# A nanobody against a DUF960 protein

The binder covers an acidic helix with a central leucine, along with a neighbouring strand and loops, on a DUF960 domain-containing protein from Lactobacillaceae. Every structure and outcome here is a computational prediction, and none comes from an assay.

Target: MFQATDKRFATIAVASQLPDALIDALWLIIDHDLQGVFPLKNLLQFSIAANDQNNVQISFDSETTGDQIAIDTQAAYHTSYPETVLAYDDGHSQTILLPSDVDQD

Starting nanobody: QVQLQESGGGLVQPGGSLRLSCAASGSISSDDDVGWYRQVPGKERELVATILSGGLELFADSARGRFTISRGNAKNTVYLQMNNLKPEDTAVYYCWSLRKYPHREETWGQGTQVTVSS

Predicted complex (target, then binder):
């Protein structure tokens, strides 16, 4: 799951709430911090939070292994950012989306 | 094909500093992702620091505030400044780059050992 591909998308909800740079960071984390390290399901869950310097931290908790990854950025945190962001691989394309996008689909 | 060569590893005491260098055989474009990963024997490699295309820097939480990543002026060199080193920073450090155009091409260096021990 989540093999690197050029068929990667973000929903309108994600694109309106996250800068492109943070969306790009999510894909890099999938490709190099998760891929080959954890058994990946077709739906991944990330947390977006402020670290103690008020910059964005992206984290992933593997329920399969109990391991955690936290990646800090130099991007300033804004309270408008979603707390939870998902990645979904349907076997054809891969999408960054919000939990609210799942309820509507 | 770009080739990557690390240097600057070695033995250092806790609290010390090292500067790792990575030389590319060709120019690394500003559209490429570049960075440093590390691996402890018996464990999977993990991110230390990367610079994404567009300039966003990512750090492992354990490296934040202690490590700085930068590109050289000629854009064929990547540096990792490591300060306040701890025994848990002991690992093999790999330079890494990802070229996305015209084809996705990932390159790893051979690694340089960093050992933090009293």
């Amino acid at each position: 799951m989540f093999q690197a591909t050029d068929k990667r998308f973000a929903t309108i909800a994600v694109a309106s709430q996250l800068p492109d740079a943070l969306i790009d960071a999510l894909w890099l984390i999938i490709d190099h911090d998760l891929q080959g390290v954890f058994p990946l399901k077709n739906l991944l869950q990330f947390s977006i939070a402020a670290n103690d310097q008020n910059n964005v931290q992206i984290s992933f908790d593997s329920e399969t292994t109990g391991d955690q990854i936290a990646i800090d950025t130099q991007a300033a945190y804004h309270t408008s950012y979603p707390e939870t962001v998902l990645a979904y691989d349907d076997g054809h394309s891969q999408t960054i989306l919000l939990p609210s996008d799942v309820d509507q689909d | 094909q770009v080739q990557l060569q690390e240097s600057g590893g070695g033995l250092v005491q806790p609290g010390g500093s090292l500067r790792l260098s990575c030389a590319a055989s060709g120019s690394i474009s500003s559209d490429d992702d570049v960075g440093w990963y590390r691996q402890v024997p018996g464990k999977e490699r993990e991110l230390v620091a990367t610079i994404l295309s567009g300039g966003l820097e990512l750090f492992a939480d354990s490296a934040r505030g202690r490590f700085t990543i930068s590109r050289g002026n000629a854009k064929n060199t990547v540096y990792l400044q490591m300060n306040n080193l701890k025994p848990e920073d002991t690992a093999v450090y790999y330079c890494w780059s990802l070229r996305k155009y015209p084809h996705r091409e990932e390159t790893w260096g051979q690694g340089t050992q960093v050992t933090v021990s009293s």

Numbering runs sequentially along each chain. Binder leucines 52, 56 and 58 in CDR2 lie over the target's helix and strand, while CDR3 reaches target Asp31 and His32. Each step alters the best design so far, the incumbent.

## The helix and the N-terminal segment

Step 1 makes L98Y, K100R and E106T in CDR3. Leu98 and Lys100 have no steady contacts, and Glu106 hydrogen-bonds to target His32. Predicted affinity rises, and all three changes stay. Tyr98 hydrogen-bonds to target Asp31 and rests on His32, Arg100 bonds to the backbone of target Asp24, and Thr106 keeps the His32 bond. Engaging two idle positions probably helps, though the credit cannot be divided.

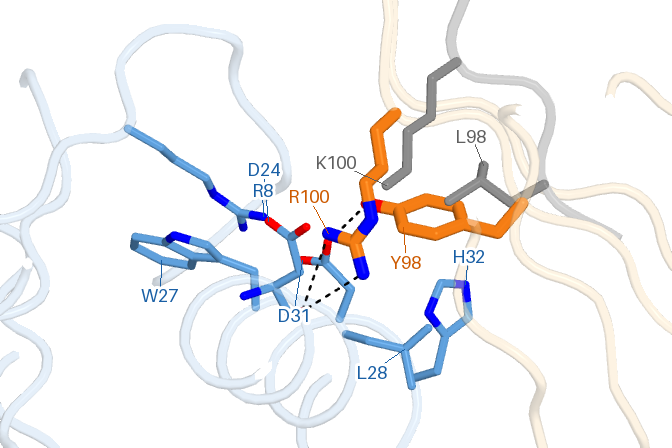
L98Y and K100R, with old side chains gray, new ones orange and target residues, including Asp24, Asp31 and His32, blue. The close-ups each come from a single predicted structure, whose polar contacts are dashed; only those that persist from model to model count as bonds in the text.

Step 2 pairs L52F with R104F. Leu52 covers target Asp24, Ala25 and Leu28; Arg104 now lies against target Ala4 and Arg8 and bonds to the Thr5 backbone. The variant is expected to be a much weaker binder. No reliable pose emerges, so either ring could be responsible.

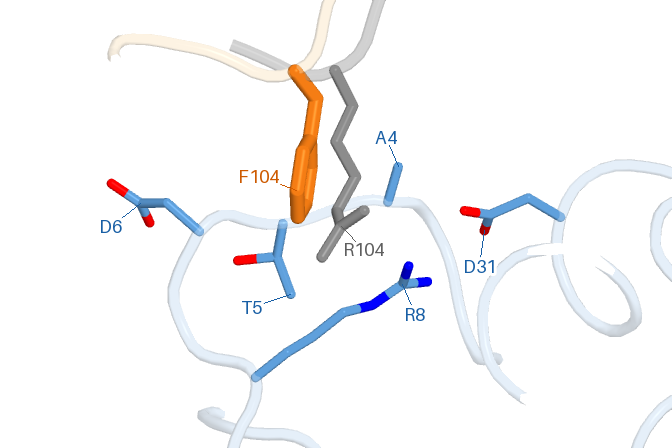
R104F beside target Ala4, Thr5 and Arg8.

Step 3 tries R104Y alone, replacing the same arginine next to target Arg8. Predicted affinity rises, and this becomes the incumbent. Tyr104 lies on target Ala4, Thr5 and Arg8. The likely gain is a broad contact without two positive charges side by side.

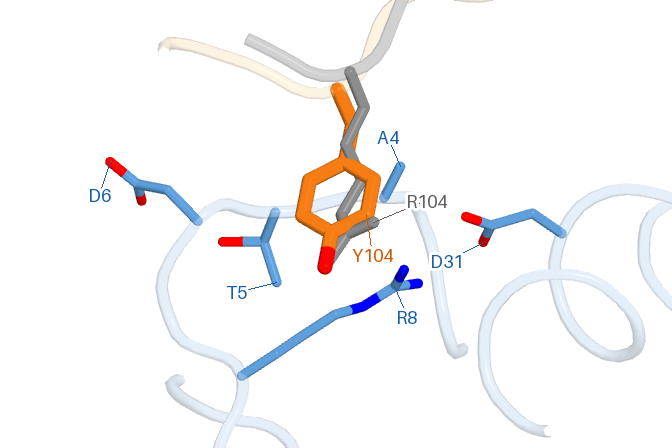
R104Y with target Ala4, Thr5 and Arg8.

## The CDR2 patch and its neighbours

In step 4, L52V and R100E alter two residues touching target Asp24, with Leu52 also on Ala25. Predicted affinity falls sharply, and the complex cannot be modelled with confidence. Glutamate would bring like charge to that aspartate, and valine may be too short.

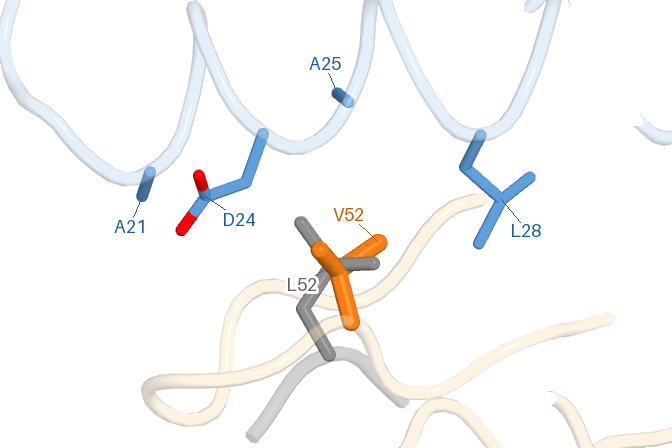
L52V near target Asp24, Ala25 and Leu28.

Step 5 combines T50G, L56D and Y104V. Thr50 grazes target Leu28, Leu56 covers target Ala21, Thr73 and Ala75, and Tyr104 sits on the N-terminal segment. A far weaker binder is predicted, with no dependable pose. Lost hydrophobic surface could explain it, as could a charge placed between alanines.

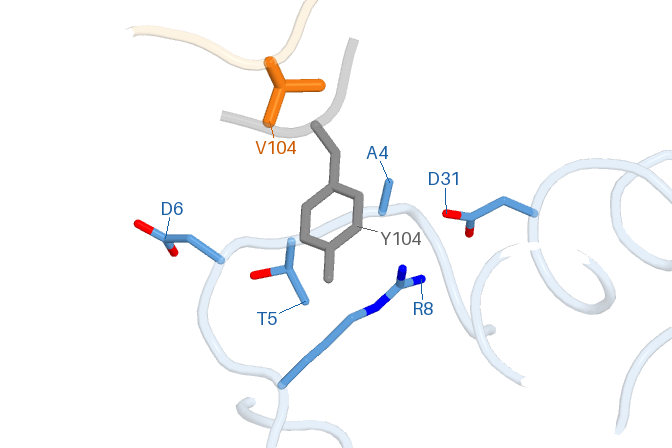
Y104V laid onto the earlier design's pose, with target Ala4, Thr5 and Arg8.

Step 6 brings L52Y, L58F and R100G. Leu52 and Arg100 meet target Asp24, while Leu58 spans target Ala25, Ile71 and Thr73. Predicted affinity drops steeply, and the binder's placement is uncertain. The rings may crowd the patch, while glycine gives up arginine's reach.

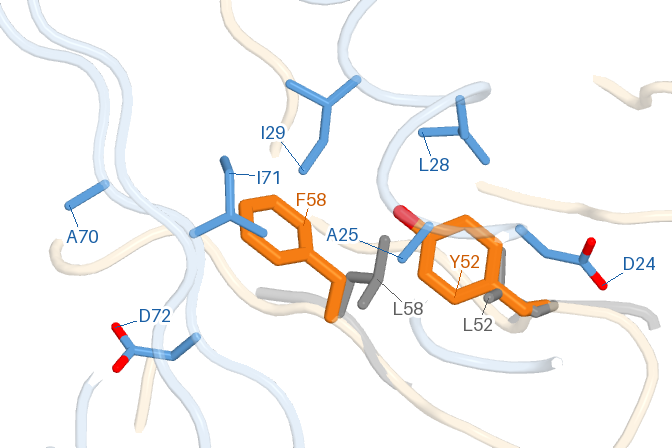
L58F and L52Y laid onto the earlier design's pose, near target Ala25, Leu28 and Ile71.

## Around target His32 and Asp6

Step 7 makes W96I and H103G in CDR3. Trp96 rests on target Leu28 and His32, and His103 only brushes target Asp6. The result is expected to be a stronger binder and takes over as incumbent. Ile96 hardly reaches His32, but the Gly103 backbone bonds to Asp6 and binder Thr106 settles against His32. Smaller residues may let the loop sit closer.

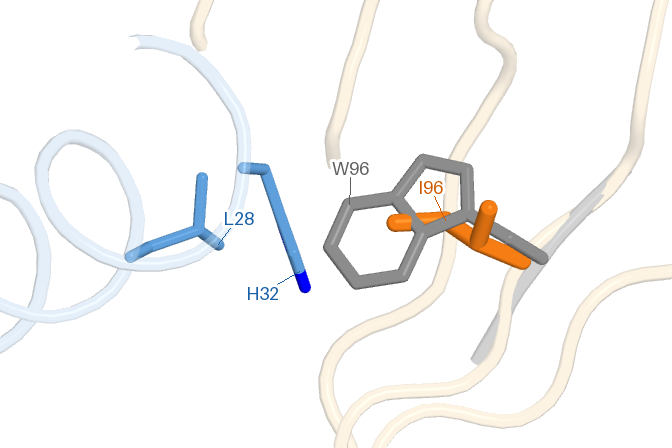
W96I beside target Leu28 and His32.

Step 8 is the single change Y98D, at a tyrosine touching target Leu28, Asp31 and His32. Predicted affinity falls a long way. Asp98 holds only His32, and binder Arg100 and Gly103 lose their hydrogen bonds to the target. The tyrosine seems to brace the loop, which a short acid near target Asp31 cannot do.

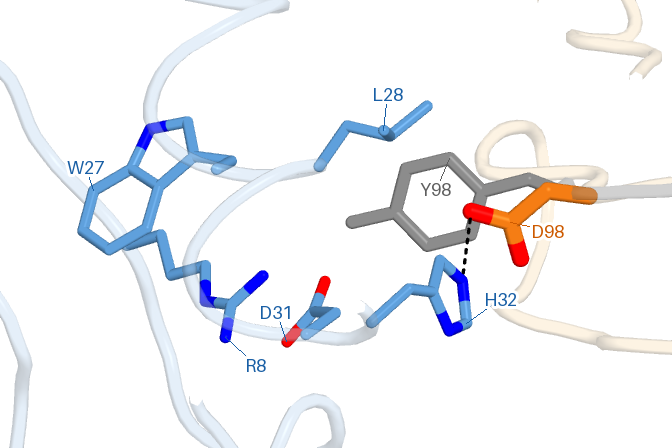
Y98D facing target Leu28, Asp31 and His32.

Step 9 couples E57R with Y104I. Glu57, in CDR2, pairs backbone to backbone with target Gln74; Tyr104 now touches target Thr5, Asp6, Arg8 and Trp27. Much weaker binding is predicted, and no convincing complex forms. Arginine could in principle keep the backbone bond, so the lost ring is a plausible but unproven cause.

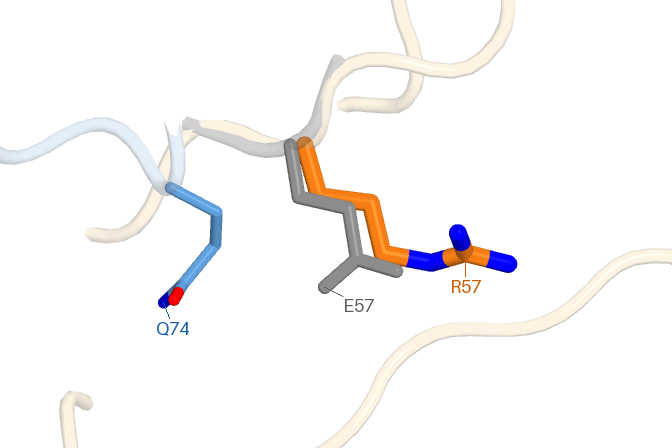
E57R laid onto the earlier design's pose, beside target Gln74.

In step 10, Y98R and R100L replace the residues bonded to target Asp31 and Asp24, respectively. Predicted affinity plunges, leaving no trustworthy pose. Arginine might seem suited to Asp31, but it lacks tyrosine's ring, and leucine's side chain cannot hydrogen-bond.

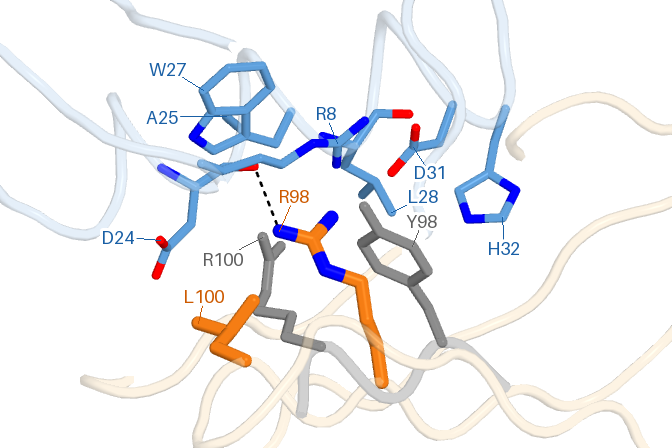
Y98R and R100L along target Asp24, Leu28, Asp31 and His32.

Step 11 combines Y98E, P102D and Y104W. Tyr98 sits on the target helix, Pro102 skims target Asp6, and Tyr104 covers Thr5, Asp6, Arg8 and Trp27. This design is expected to bind far more weakly. Glu98 bonds to target His32 but lies close to Asp31, Asp102 has no steady partner, and Trp104 touches only Trp27. Repulsion may be displacing the loop.

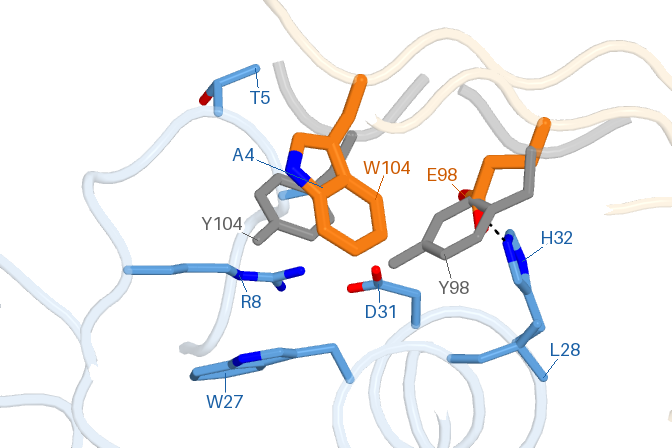
Y104W and Y98E among target Arg8, Trp27, Asp31 and His32.

Step 12 restores two starting residues with Y98L and T106E, where Tyr98 bonds to target Asp31 and Thr106 to His32. There is a large fall in predicted affinity. Both replacements touch His32 without hydrogen bonds, and binder Arg100 and Tyr104 lose contacts. Arg100 apparently needs support from one or both of its step 1 companions.

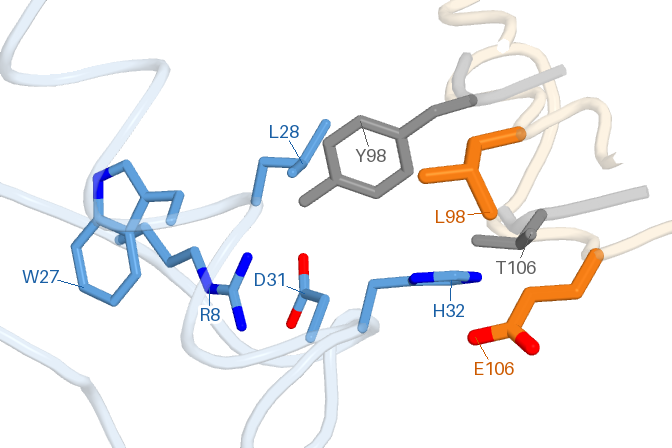
Y98L and T106E near target Asp31 and His32.

## Target Leu28 and the surrounding surface

Step 13 makes D33F and P102I. The binder's Asp33, in CDR1, touches target Leu28, and Pro102 is at the edge of target Asp6. Predicted affinity falls heavily. Phe33 reaches both Leu28 and Asp24, Ile102 makes no lasting contact, and binder Arg100 loses its Asp24 bond. These contacts do not readily explain so large a loss.

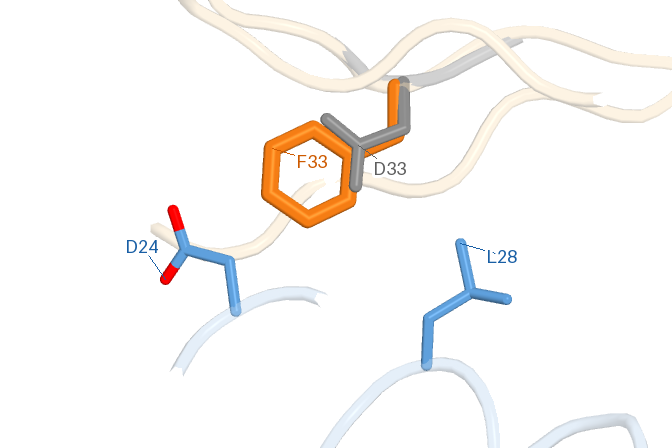
D33F beside target Asp24 and Leu28.

Step 14 tries L56V, I96S and Y104E. Leu56 lies on target Ala21, Gln74 and Ala75, Ile96 just reaches His32, and Tyr104 covers the N-terminal segment. The prediction is a much weaker binder with no settled pose. All three changes shed hydrophobic surface, and glutamate would approach target Asp6.

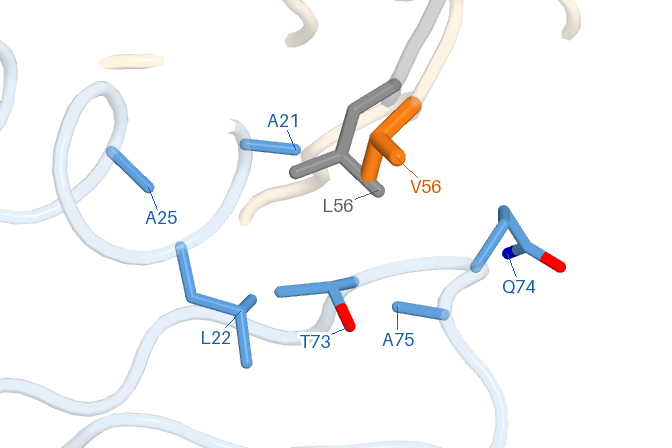
L56V near target Ala21, Gln74 and Ala75.

Step 15 pairs T50M with Y104W. Thr50 touches target Leu28, and Tyr104 touches target Thr5, Asp6, Arg8 and Trp27. Predicted affinity rises, giving a new incumbent. Met50 rests on Leu28, joined by binder Leu58. Trp104 keeps all four partners and adds hydrogen bonds to Asp6 and the Thr5 backbone. Either change may contribute, and the contrast with step 11 suggests that tryptophan depends on its neighbours.

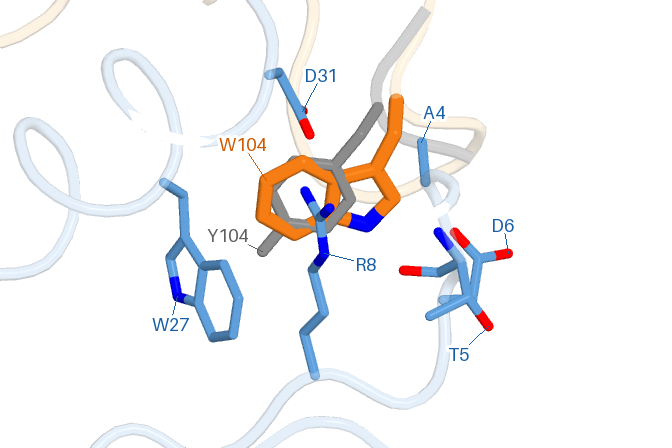
Y104W with target Thr5, Asp6, Arg8 and Trp27.

Step 16 makes I96T, Y98T and G103N. Ile96 touches target His32, Tyr98 spans Leu28, Asp31 and His32, and Gly103 bonds to Asp6. A considerably weaker binder is expected. Thr96 only grazes His32, Thr98 bonds to it but leaves Leu28 and Asp31, and Asn103 lets go of Asp6. The loop probably loses its hold in two places.

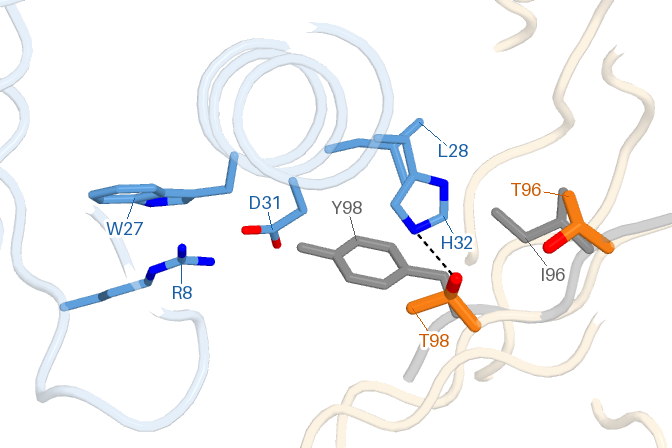
Y98T and I96T beside target Leu28, Asp31 and His32.

## The interface as a whole

The best design comes from step 15: QVQLQESGGGLVQPGGSLRLSCAASGSISSDDDVGWYRQVPGKERELVAMILSGGLELFADSARGRFTISRGNAKNTVYLQMNNLKPEDTAVYYCISYRRYPGWETTWGQGTQVTVSS

It carries T50M, W96I, L98Y, K100R, H103G, R104W and E106T. Its modelled interface is confident, and its predicted affinity is far above the starting design's.

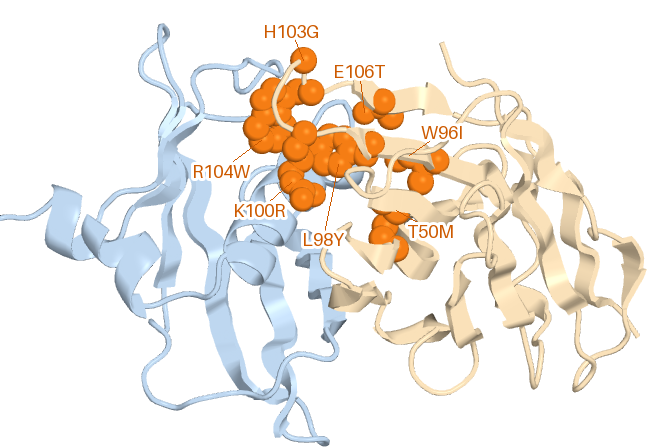
The final complex, target pale blue and binder pale orange, with side chains that differ from the start as orange spheres.

The predictions favor tyrosine at binder position 98, lying across target Leu28 and His32 and bonding to Asp31. They favor tyrosine or tryptophan at 104 for the N-terminal segment, and Arg100, which ends in a salt bridge with target Asp24. Ile96, Gly103 and Thr106 suit the rest of the loop, though none is tested alone.

In CDR2, the favored designs put Met50 and leucines 52, 56 and 58 over the hydrophobic patch. Binder Glu57 and Phe59 make backbone bonds to target Gln74 and Asp72, and framework Arg64 forms salt bridges with target Asp52 and Asp72.

The clearest thing to avoid is replacing Tyr98, especially with an acid. Resized CDR2 leucines, loss of Arg100 and non-aromatic replacements at 104 also accompany large predicted losses, but always alongside other changes.